The surface this binder covers joins a helix rich in lysine and arginine, with an exposed tyrosine farther along, to several loops, one of which offers a glutamate and backbone groups available for hydrogen bonding. It belongs to a peptidase MA-like domain-containing protein from Clostridium paraputrificum.

Target sequence: MTTLSDQEKKVRRYNNEKQYIISKLSSYEIVEKKGNKVYHYDDNKENIKTMELVEEILSENSHKIEKIFNCSTPSEINIVIRYDISSDSVAEVNGANILVIKPFNESSYDKEYCTNVILHEYAHVITMEKLAQFGGLGFGDMPAWFAEGLGTWVAVNVGTEQIDEEGLYKVDLASEVYGTTKLQISNYYGSCYKVVDEIIKEVGLEGIEKCIEIWAKENSEDALKVVTGKTLEDYYYIFD

Starting minibinder, 78 residues: MELYVVETTKDIRAFTRDKLLDLIQDYLEREGRSADNIFITKLAQDGDKYYIYFYLGNEDDLEEIRKFVNSLNVPSLV

Predicted starting complex, target first:
Amino acid sequence: MTTLSDQEKKVRRYNNEKQYIISKLSSYEIVEKKGNKVYHYDDNKENIKTMELVEEILSENSHKIEKIFNCSTPSEINIVIRYDISSDSVAEVNGANILVIKPFNESSYDKEYCTNVILHEYAHVITMEKLAQFGGLGFGDMPAWFAEGLGTWVAVNVGTEQIDEEGLYKVDLASEVYGTTKLQISNYYGSCYKVVDEIIKEVGLEGIEKCIEIWAKENSEDALKVVTGKTLEDYYYIFD
Amino acid sequence: MELYVVETTKDIRAFTRDKLLDLIQDYLEREGRSADNIFITKLAQDGDKYYIYFYLGNEDDLEEIRKFVNSLNVPSLV
């Protein structure tokens, strides 16, 4: 039937993601611009408080993350505040610099926790912008463990996140199938963090930038192997 | 697009989201359906069950996708 090349299939995937992204930006009662951030949300107290908290967190911290990755904020970031039943996550970044955030509420979250969440997601915004500057198409150009490890690393080093490193247990970090329990989620993000922290200790943030560049250009070489001399599995000593 | 979830016992750890989406899109095209209205957002495991979360623009495709996923040539956990 169809005989699409691998590149044509990749384009097909990214075009579908783009259509999904466009659908997320329509039909909100409030569309409010604050610098390069465009907030999209329905007019209620919970969403307004969430918008104000997110703006406060980003205003105070975004420059630190931009400095870490040597990457200026993109010209526009779309921030959507809504409940999304597709995800157990409080927040996520989609392609095209869209940050989707479930409304924070007083009974569920405190400011310290919310700060760590938003810093993690802003790390995705900045590292995706860096990827795009190197010619990458989207989030799928980097391994999920690497992206999530960088997000968690930022929450630890810019925010206040703490990782129980002694409690980490071995899992296949290359897998994209997500565990659903609190323990599995915590272990996945903590393990990704620990691998990324080891990489940064070995090759610096300059080495992280080089990994992003290699993955963005669809190089046939494994960026991690090229930059560190190691495979992902060579980092599994963190579980010992 | 609206969000749907398909449950399977097939061991989808064998796939990345991109590879699984490629397979689903190829299936839809073989069945004479558009491949342009699906986007996989998450793959999850809870016990011996796997879950595929995706946005789908044509709800008529849901049962074909469910059928295809549960026919994948990979091991089941149960």

In the starting design, acidic residues on the binder's first helix face target K9, R12 and R13. Binder R17 forms a salt bridge with target E176, the second strand pairs with the backbone of target Y178, and binder F39 and Y55 rest against target Y20.

Every structure and outcome here comes from computation, with nothing measured in a lab. Each variant is built from and compared with the reference, meaning the best design so far. Edits always refer to the binder.

Q: What does D18I + D22E + D46H do to the starting design?

A: Predicted affinity decreases. Both first-helix aspartates give up salt bridges to target R13: I18 only grazes the target, and E22 finds no lasting partner. On the second strand, H46 gains a hydrogen bond to target T180, but the binder also loses a salt bridge to target R12 and backbone hydrogen bonds to target N16. Disrupted charge pairing is a plausible cause, and the reference stays.

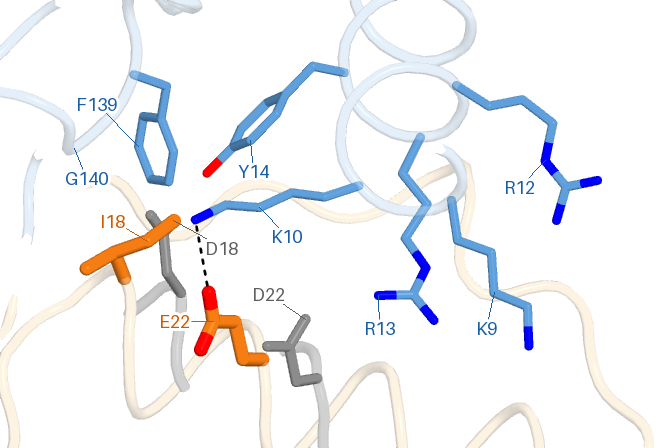
D18I and D22E near target K9, R12, R13 and F139, with old side chains in gray, new ones in orange and target residues in blue. Only one of the repeated predictions is pictured each time, with dashes for its possible hydrogen bonds; the discussion ignores those that don't recur across predictions.

Q: How does D36E compare?

A: Predicted binding is about the same, so the edit is not kept. This loop residue keeps its charge and gains a methylene, but either acid only brushes target N16.

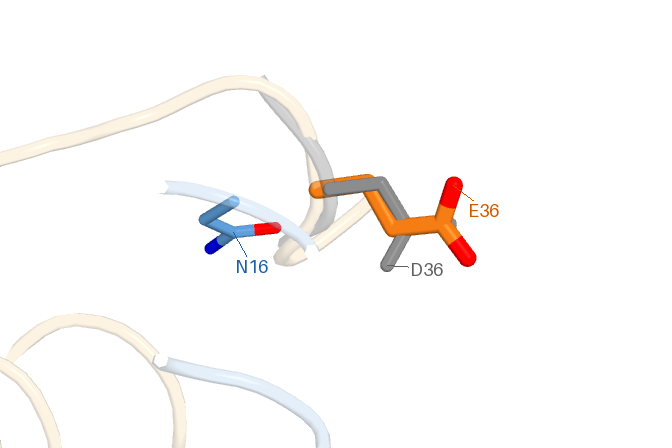
D36E beside target N16.

Q: What happens with D18S + V74T?

A: The variant is predicted to bind better and becomes the reference. S18 stays against target R13, replacing the salt bridge with a hydrogen bond, while loop position 74 has no lasting target contact before or after. A small polar side chain seems to suit this spot beside the arginine, though neither edit can take sole credit.

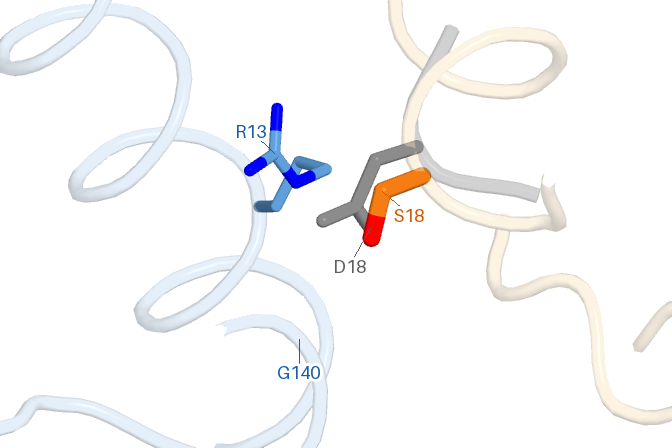
D18S with target R13 and G140.

Q: And Q25L, on the same helix?

A: Predicted affinity increases, and L25 is carried forward. Leucine gives up glutamine's hydrogen bond to target R12 but still lies against that residue. Binder D22 gains a backbone hydrogen bond with target R12, while binder S18 loses its hydrogen bond to target R13. Arginine has a hydrocarbon stem beneath its charged tip, which may make leucine a good neighbor.

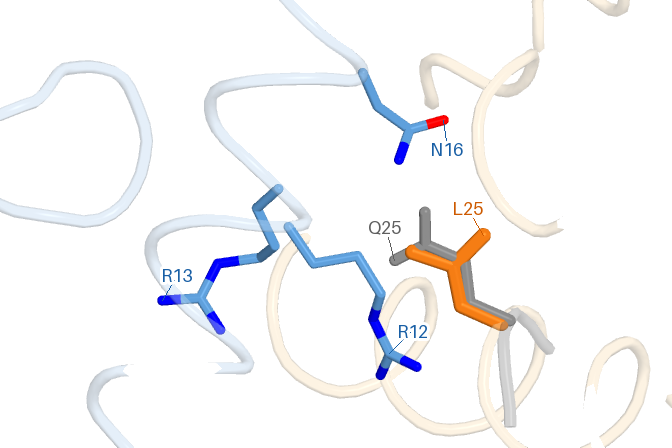
Q25L among target R12, R13 and N16.

Q: What comes of L25D + L43I + A44R?

A: Predicted binding is far worse, and the edits are dropped. In the reference, L25 covers target R12, while second-strand L43 sits against target E176 and V177 and pairs with the backbone of target Y178. Binder A44 makes only light contact. The variant cannot be placed reliably, so its contacts are unknown, but altering both leucines may unsettle the helix and strand together.

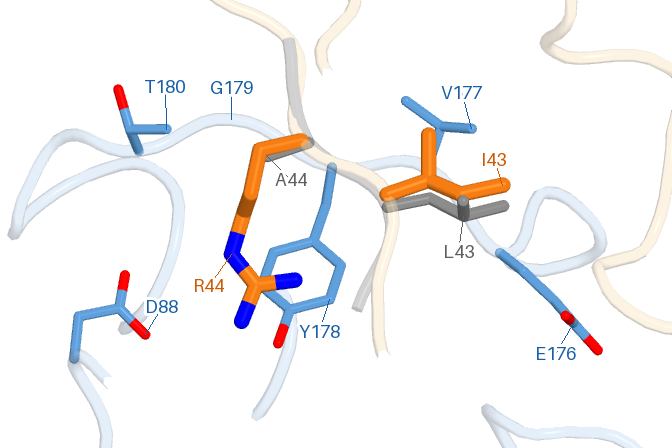
A44R and L43I near target E176, V177, Y178 and T180.

Q: How does R17Q + D22Q fare?

A: Predicted affinity decreases sharply, so the reference stands. These first-helix edits remove the charges that link binder R17 to target E176 and binder D22 to target R13. Glutamine can hydrogen bond but cannot form either salt bridge. That is a likely explanation, although the modelled complex is too uncertain to confirm it.

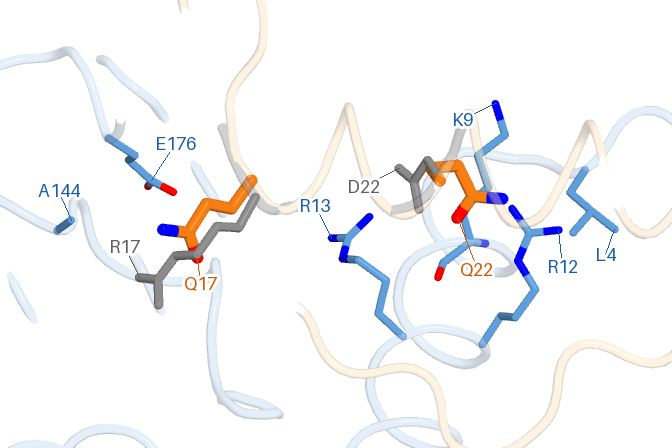
D22Q and R17Q, laid onto the reference's pose, with target K9, R12, R13 and E176.

Q: What is the effect of L25W + A44L + Q45F?

A: This variant is predicted to bind worse and is set aside. W25 spreads across target K9, R12 and R13, L44 meets target Y178 and T180, and F45 preserves the backbone pairing with target Y178. The binder shifts, however: its D36 gains a salt bridge to target R12, but its S18 leaves target R13 and its M1 leaves target Q19 and S23. The added bulk may push it out of a better fit.

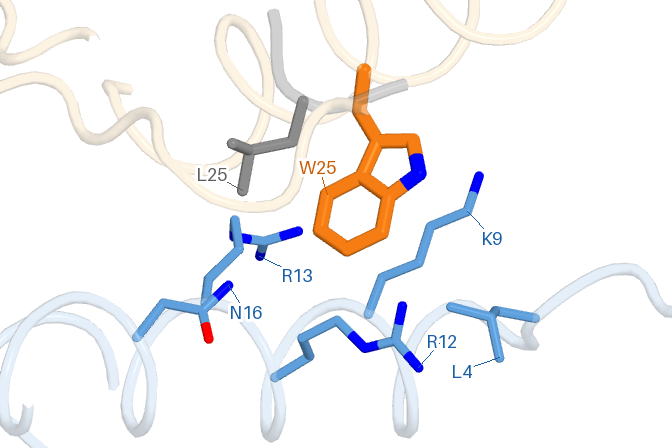
L25W with target K9, R12, R13 and N16.

Q: What about R30E?

A: Predicted affinity holds roughly steady, and the reference is retained. On the first helix, R30 only skims target M1, and E30 has no lasting contact, so the reversed charge probably has little to act on.

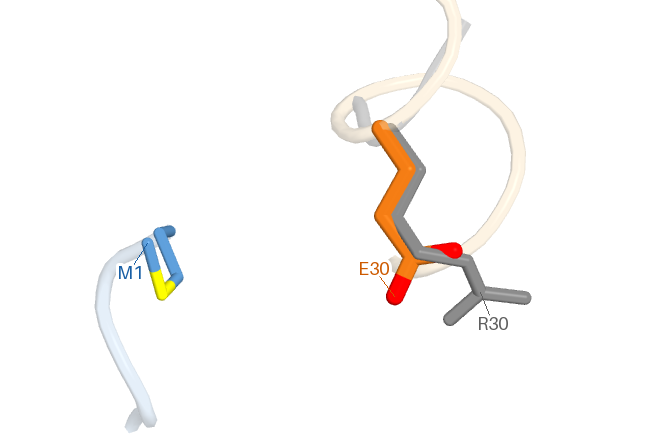
R30E near target M1.

Q: Where does R30S + Y55E lead?

A: Predicted affinity decreases, and neither edit stays. On the third strand, Y55 lies against target Y20 and K24 and hydrogen bonds to the lysine. E55 keeps the contact with target Y20 but trades target K24 for a salt bridge to target R82. S30 makes no lasting contact, and contacts elsewhere are both gained and lost. The new charge pair may be a poor substitute for an aromatic ring.

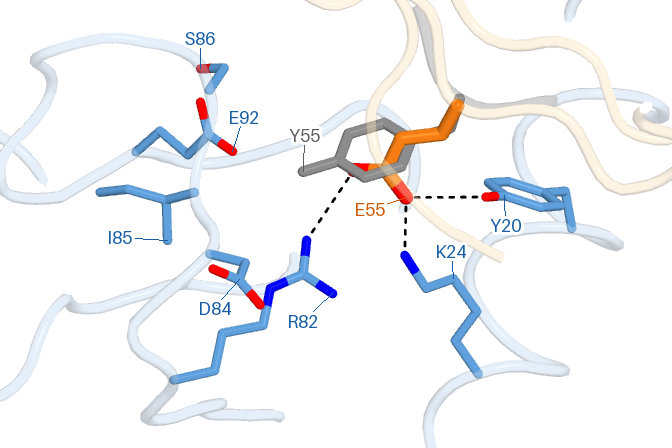
Y55E with target Y20, K24 and R82.

Q: How does S18D + R30K + D46N turn out?

A: Predicted binding is essentially unchanged, as is the reference. D18 restores the salt bridge to target R13, while K30 and N46, like the residues they replace, just brush target M1 and T180 respectively. The salt bridge brings no evident gain in this combination, and serine is evidently not essential at position 18 either.

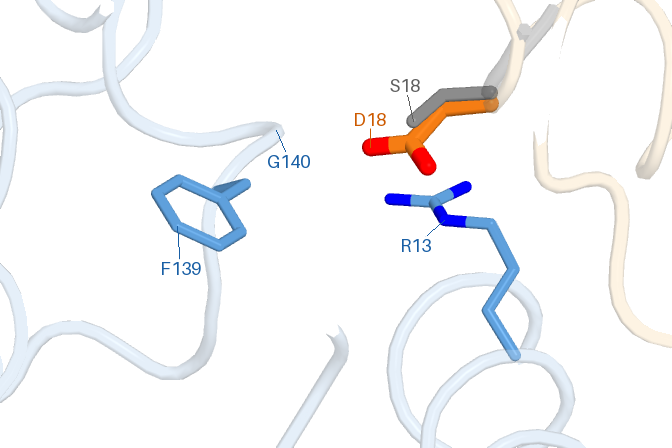
S18D beside target R13, F139 and G140.

Q: What does T16K + L25W do?

A: The pair is predicted to bind worse and is not kept. Loop residue 16 touches target E176 as either threonine or lysine, without forming a salt bridge. W25 reaches target R13 as well as R12, but binder D22 loses its close packing with target R13 and its backbone hydrogen bond with target R12. Tryptophan may crowd its helix neighbors, though neither variant containing it tests it alone.

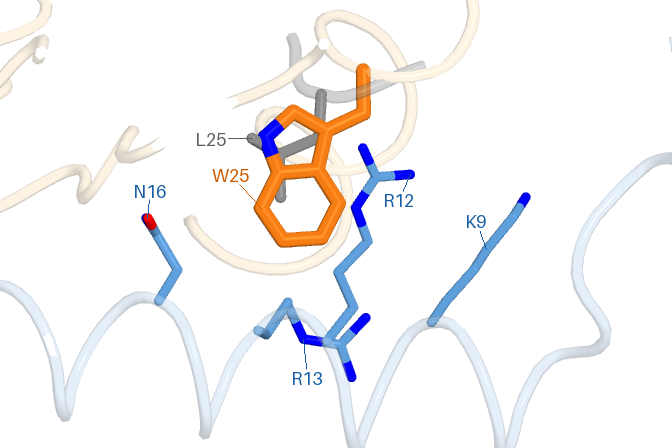
L25W among target K9, R12, R13 and N16.

Q: What happens with I12M + D36L + Y55K?

A: Predicted affinity decreases, leaving the reference in place. In the binder's loops, M12 makes weaker contact with target V177 than isoleucine does, and L36 remains peripheral. K55 keeps target Y20 and forms a salt bridge to target E92, but loses target K24, while binder F39 parts from target N94. Once again a charge at position 55 accompanies a decline, suggesting that tyrosine fits better, although the loosened loop contact could contribute.

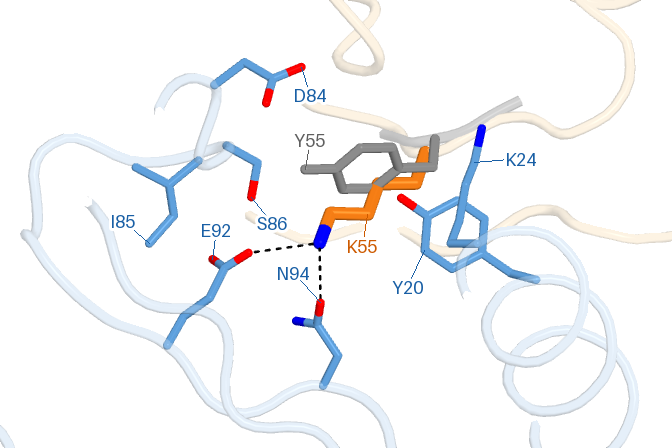
Y55K with target Y20, K24, E92 and N94.

Q: How does R33Y + D36E + A44V compare?

A: It is predicted to bind better, and all three edits enter the reference. Their own contacts do not explain why: loop residue Y33 has no lasting partner, E36 skims target N16 and Q19, and strand residue V44 skims target V177, Y178 and T180, much as before. Elsewhere, binder R17 gains contact with target F139, and binder N37 settles against target Q19 with a backbone hydrogen bond. The benefit may be indirect, perhaps helped by valine's preference for strands.

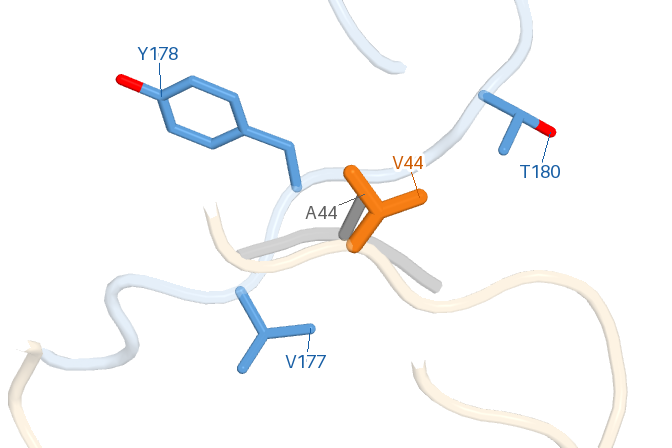
A44V beside target V177, Y178 and T180.

Q: What comes of E2S + F15L?

A: Predicted binding gets worse, so both edits are dropped. Neither first-strand position 2 nor loop position 15 holds a target contact before or after. Yet binder M1 loses target S23, binder R17 loses target F139, and binder R30 loses target M1. A subtle change in the binder's own shape is one possible cause.

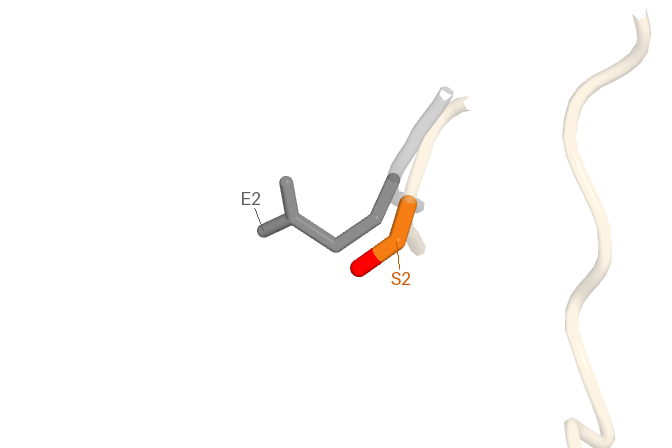
E2S, with no target residue close enough to be drawn.

Q: What is the effect of A14P?

A: Predicted affinity hardly moves, and alanine stays. Proline restricts the backbone, but this loop position has no lasting target contact with either residue and appears to tolerate it.

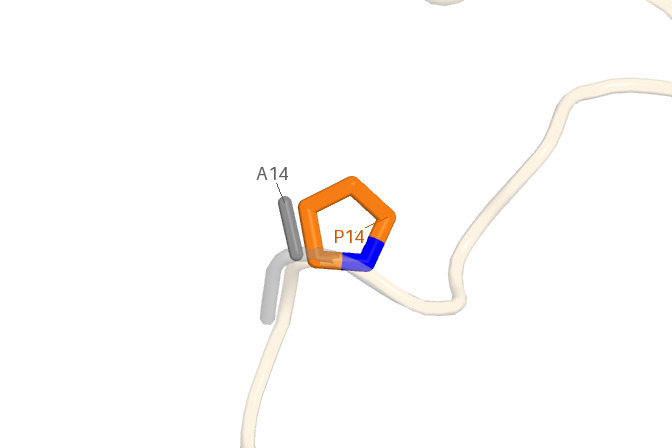
A14P, with no target residue near enough to show.

Q: And R30S + D61N?

A: The variant is predicted to bind about as well as the reference, which is kept. Serine weakens position 30's contact with target M1, and second-helix position 61 remains off the interface. Binder F39 also loses contact with target F139, apparently at little cost.

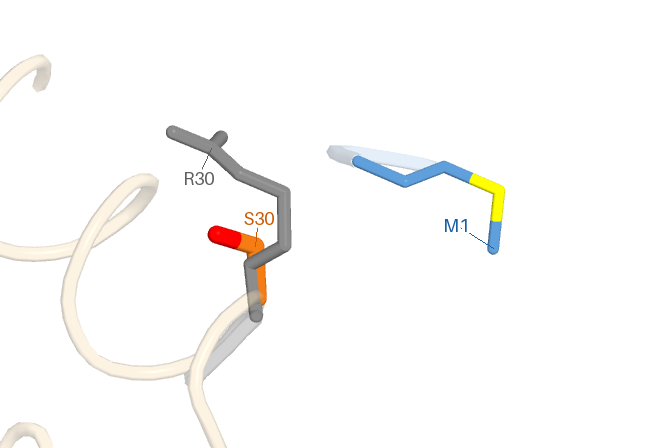
R30S near target M1.

Q: How does A14P + F15L + R30S fare?

A: There is no clear change in predicted affinity, and the edits are not adopted. None of the new residues holds a target contact, and binder R17 loses its contact with target F139. Because F15L is tolerated here, the earlier decline with E2S + F15L may stem from E2S or from that particular pairing.

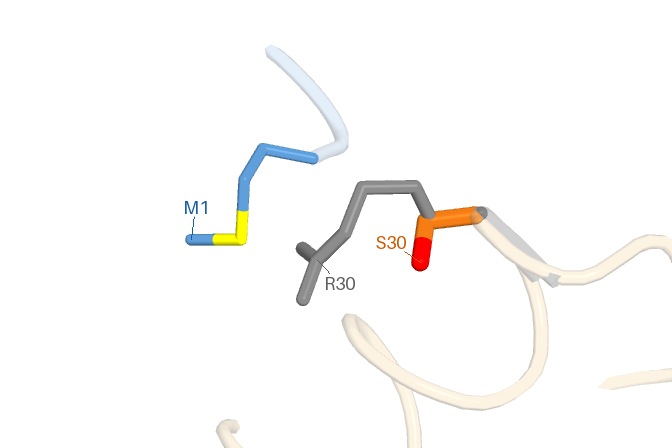
R30S with target M1.

Q: Where does L21F + L25A + L43F lead?

A: This variant is predicted to bind far worse, and the reference stands. Before the edits, first-helix L21 and L25 rest on target R13 and R12 respectively, while second-strand L43 lies against target E176 and V177 and pairs with the backbone of target Y178. The new complex is too uncertain for its contacts to be read. Phenylalanine may be too bulky at 21 or 43, and alanine too short to cover target R12, but the effects cannot be separated.

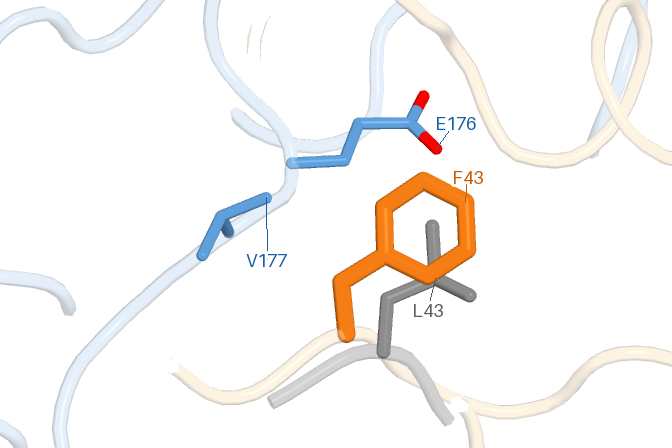
L43F beside target E176 and V177.

The best design overall carries D18S + Q25L + R33Y + D36E + A44V + V74T and is predicted to bind far better than the start.

Final sequence: MELYVVETTKDIRAFTRSKLLDLILDYLEREGYSAENIFITKLVQDGDKYYIYFYLGNEDDLEEIRKFVNSLNTPSLV

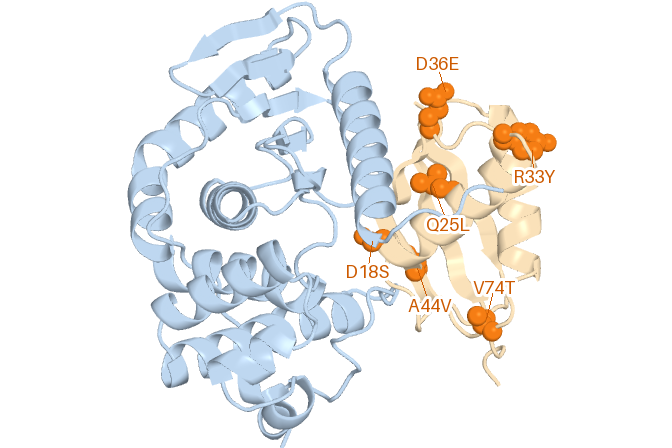
The whole final complex, with the target in pale blue, the binder in pale orange and side chains that differ from the start as orange spheres.

So what does this target want? Along target K9, R12 and R13, the predictions favor a binder helix that combines acids at 22, 26 and 29 with leucines at 21 and 25. Leucine at 25 is the only gain traced to a single edit, and binder position 18 accepts a small polar residue, either serine or aspartate. Target E176 calls for the opposite charge, supplied by binder R17.

Beyond the helix, the modelled interface rests on backbone hydrogen bonds from binder A35, N37 and I38 to target N16, and from binder L43 and Q45 to target Y178. Binder I12, L43 and Y50 give target V177 nonpolar neighbors, while the aromatic binder residues F39 and Y55 meet target Y20.

The cautions come from combined edits, so they are less certain. The predictions disfavor variants that neutralize binder R17 and D22, put tryptophan at 25, replace the leucines at 25 and 43 together, or swap Y55 for a charged residue. They favor keeping the existing charge pairs and a close nonpolar fit over adding bulk or new salt bridges.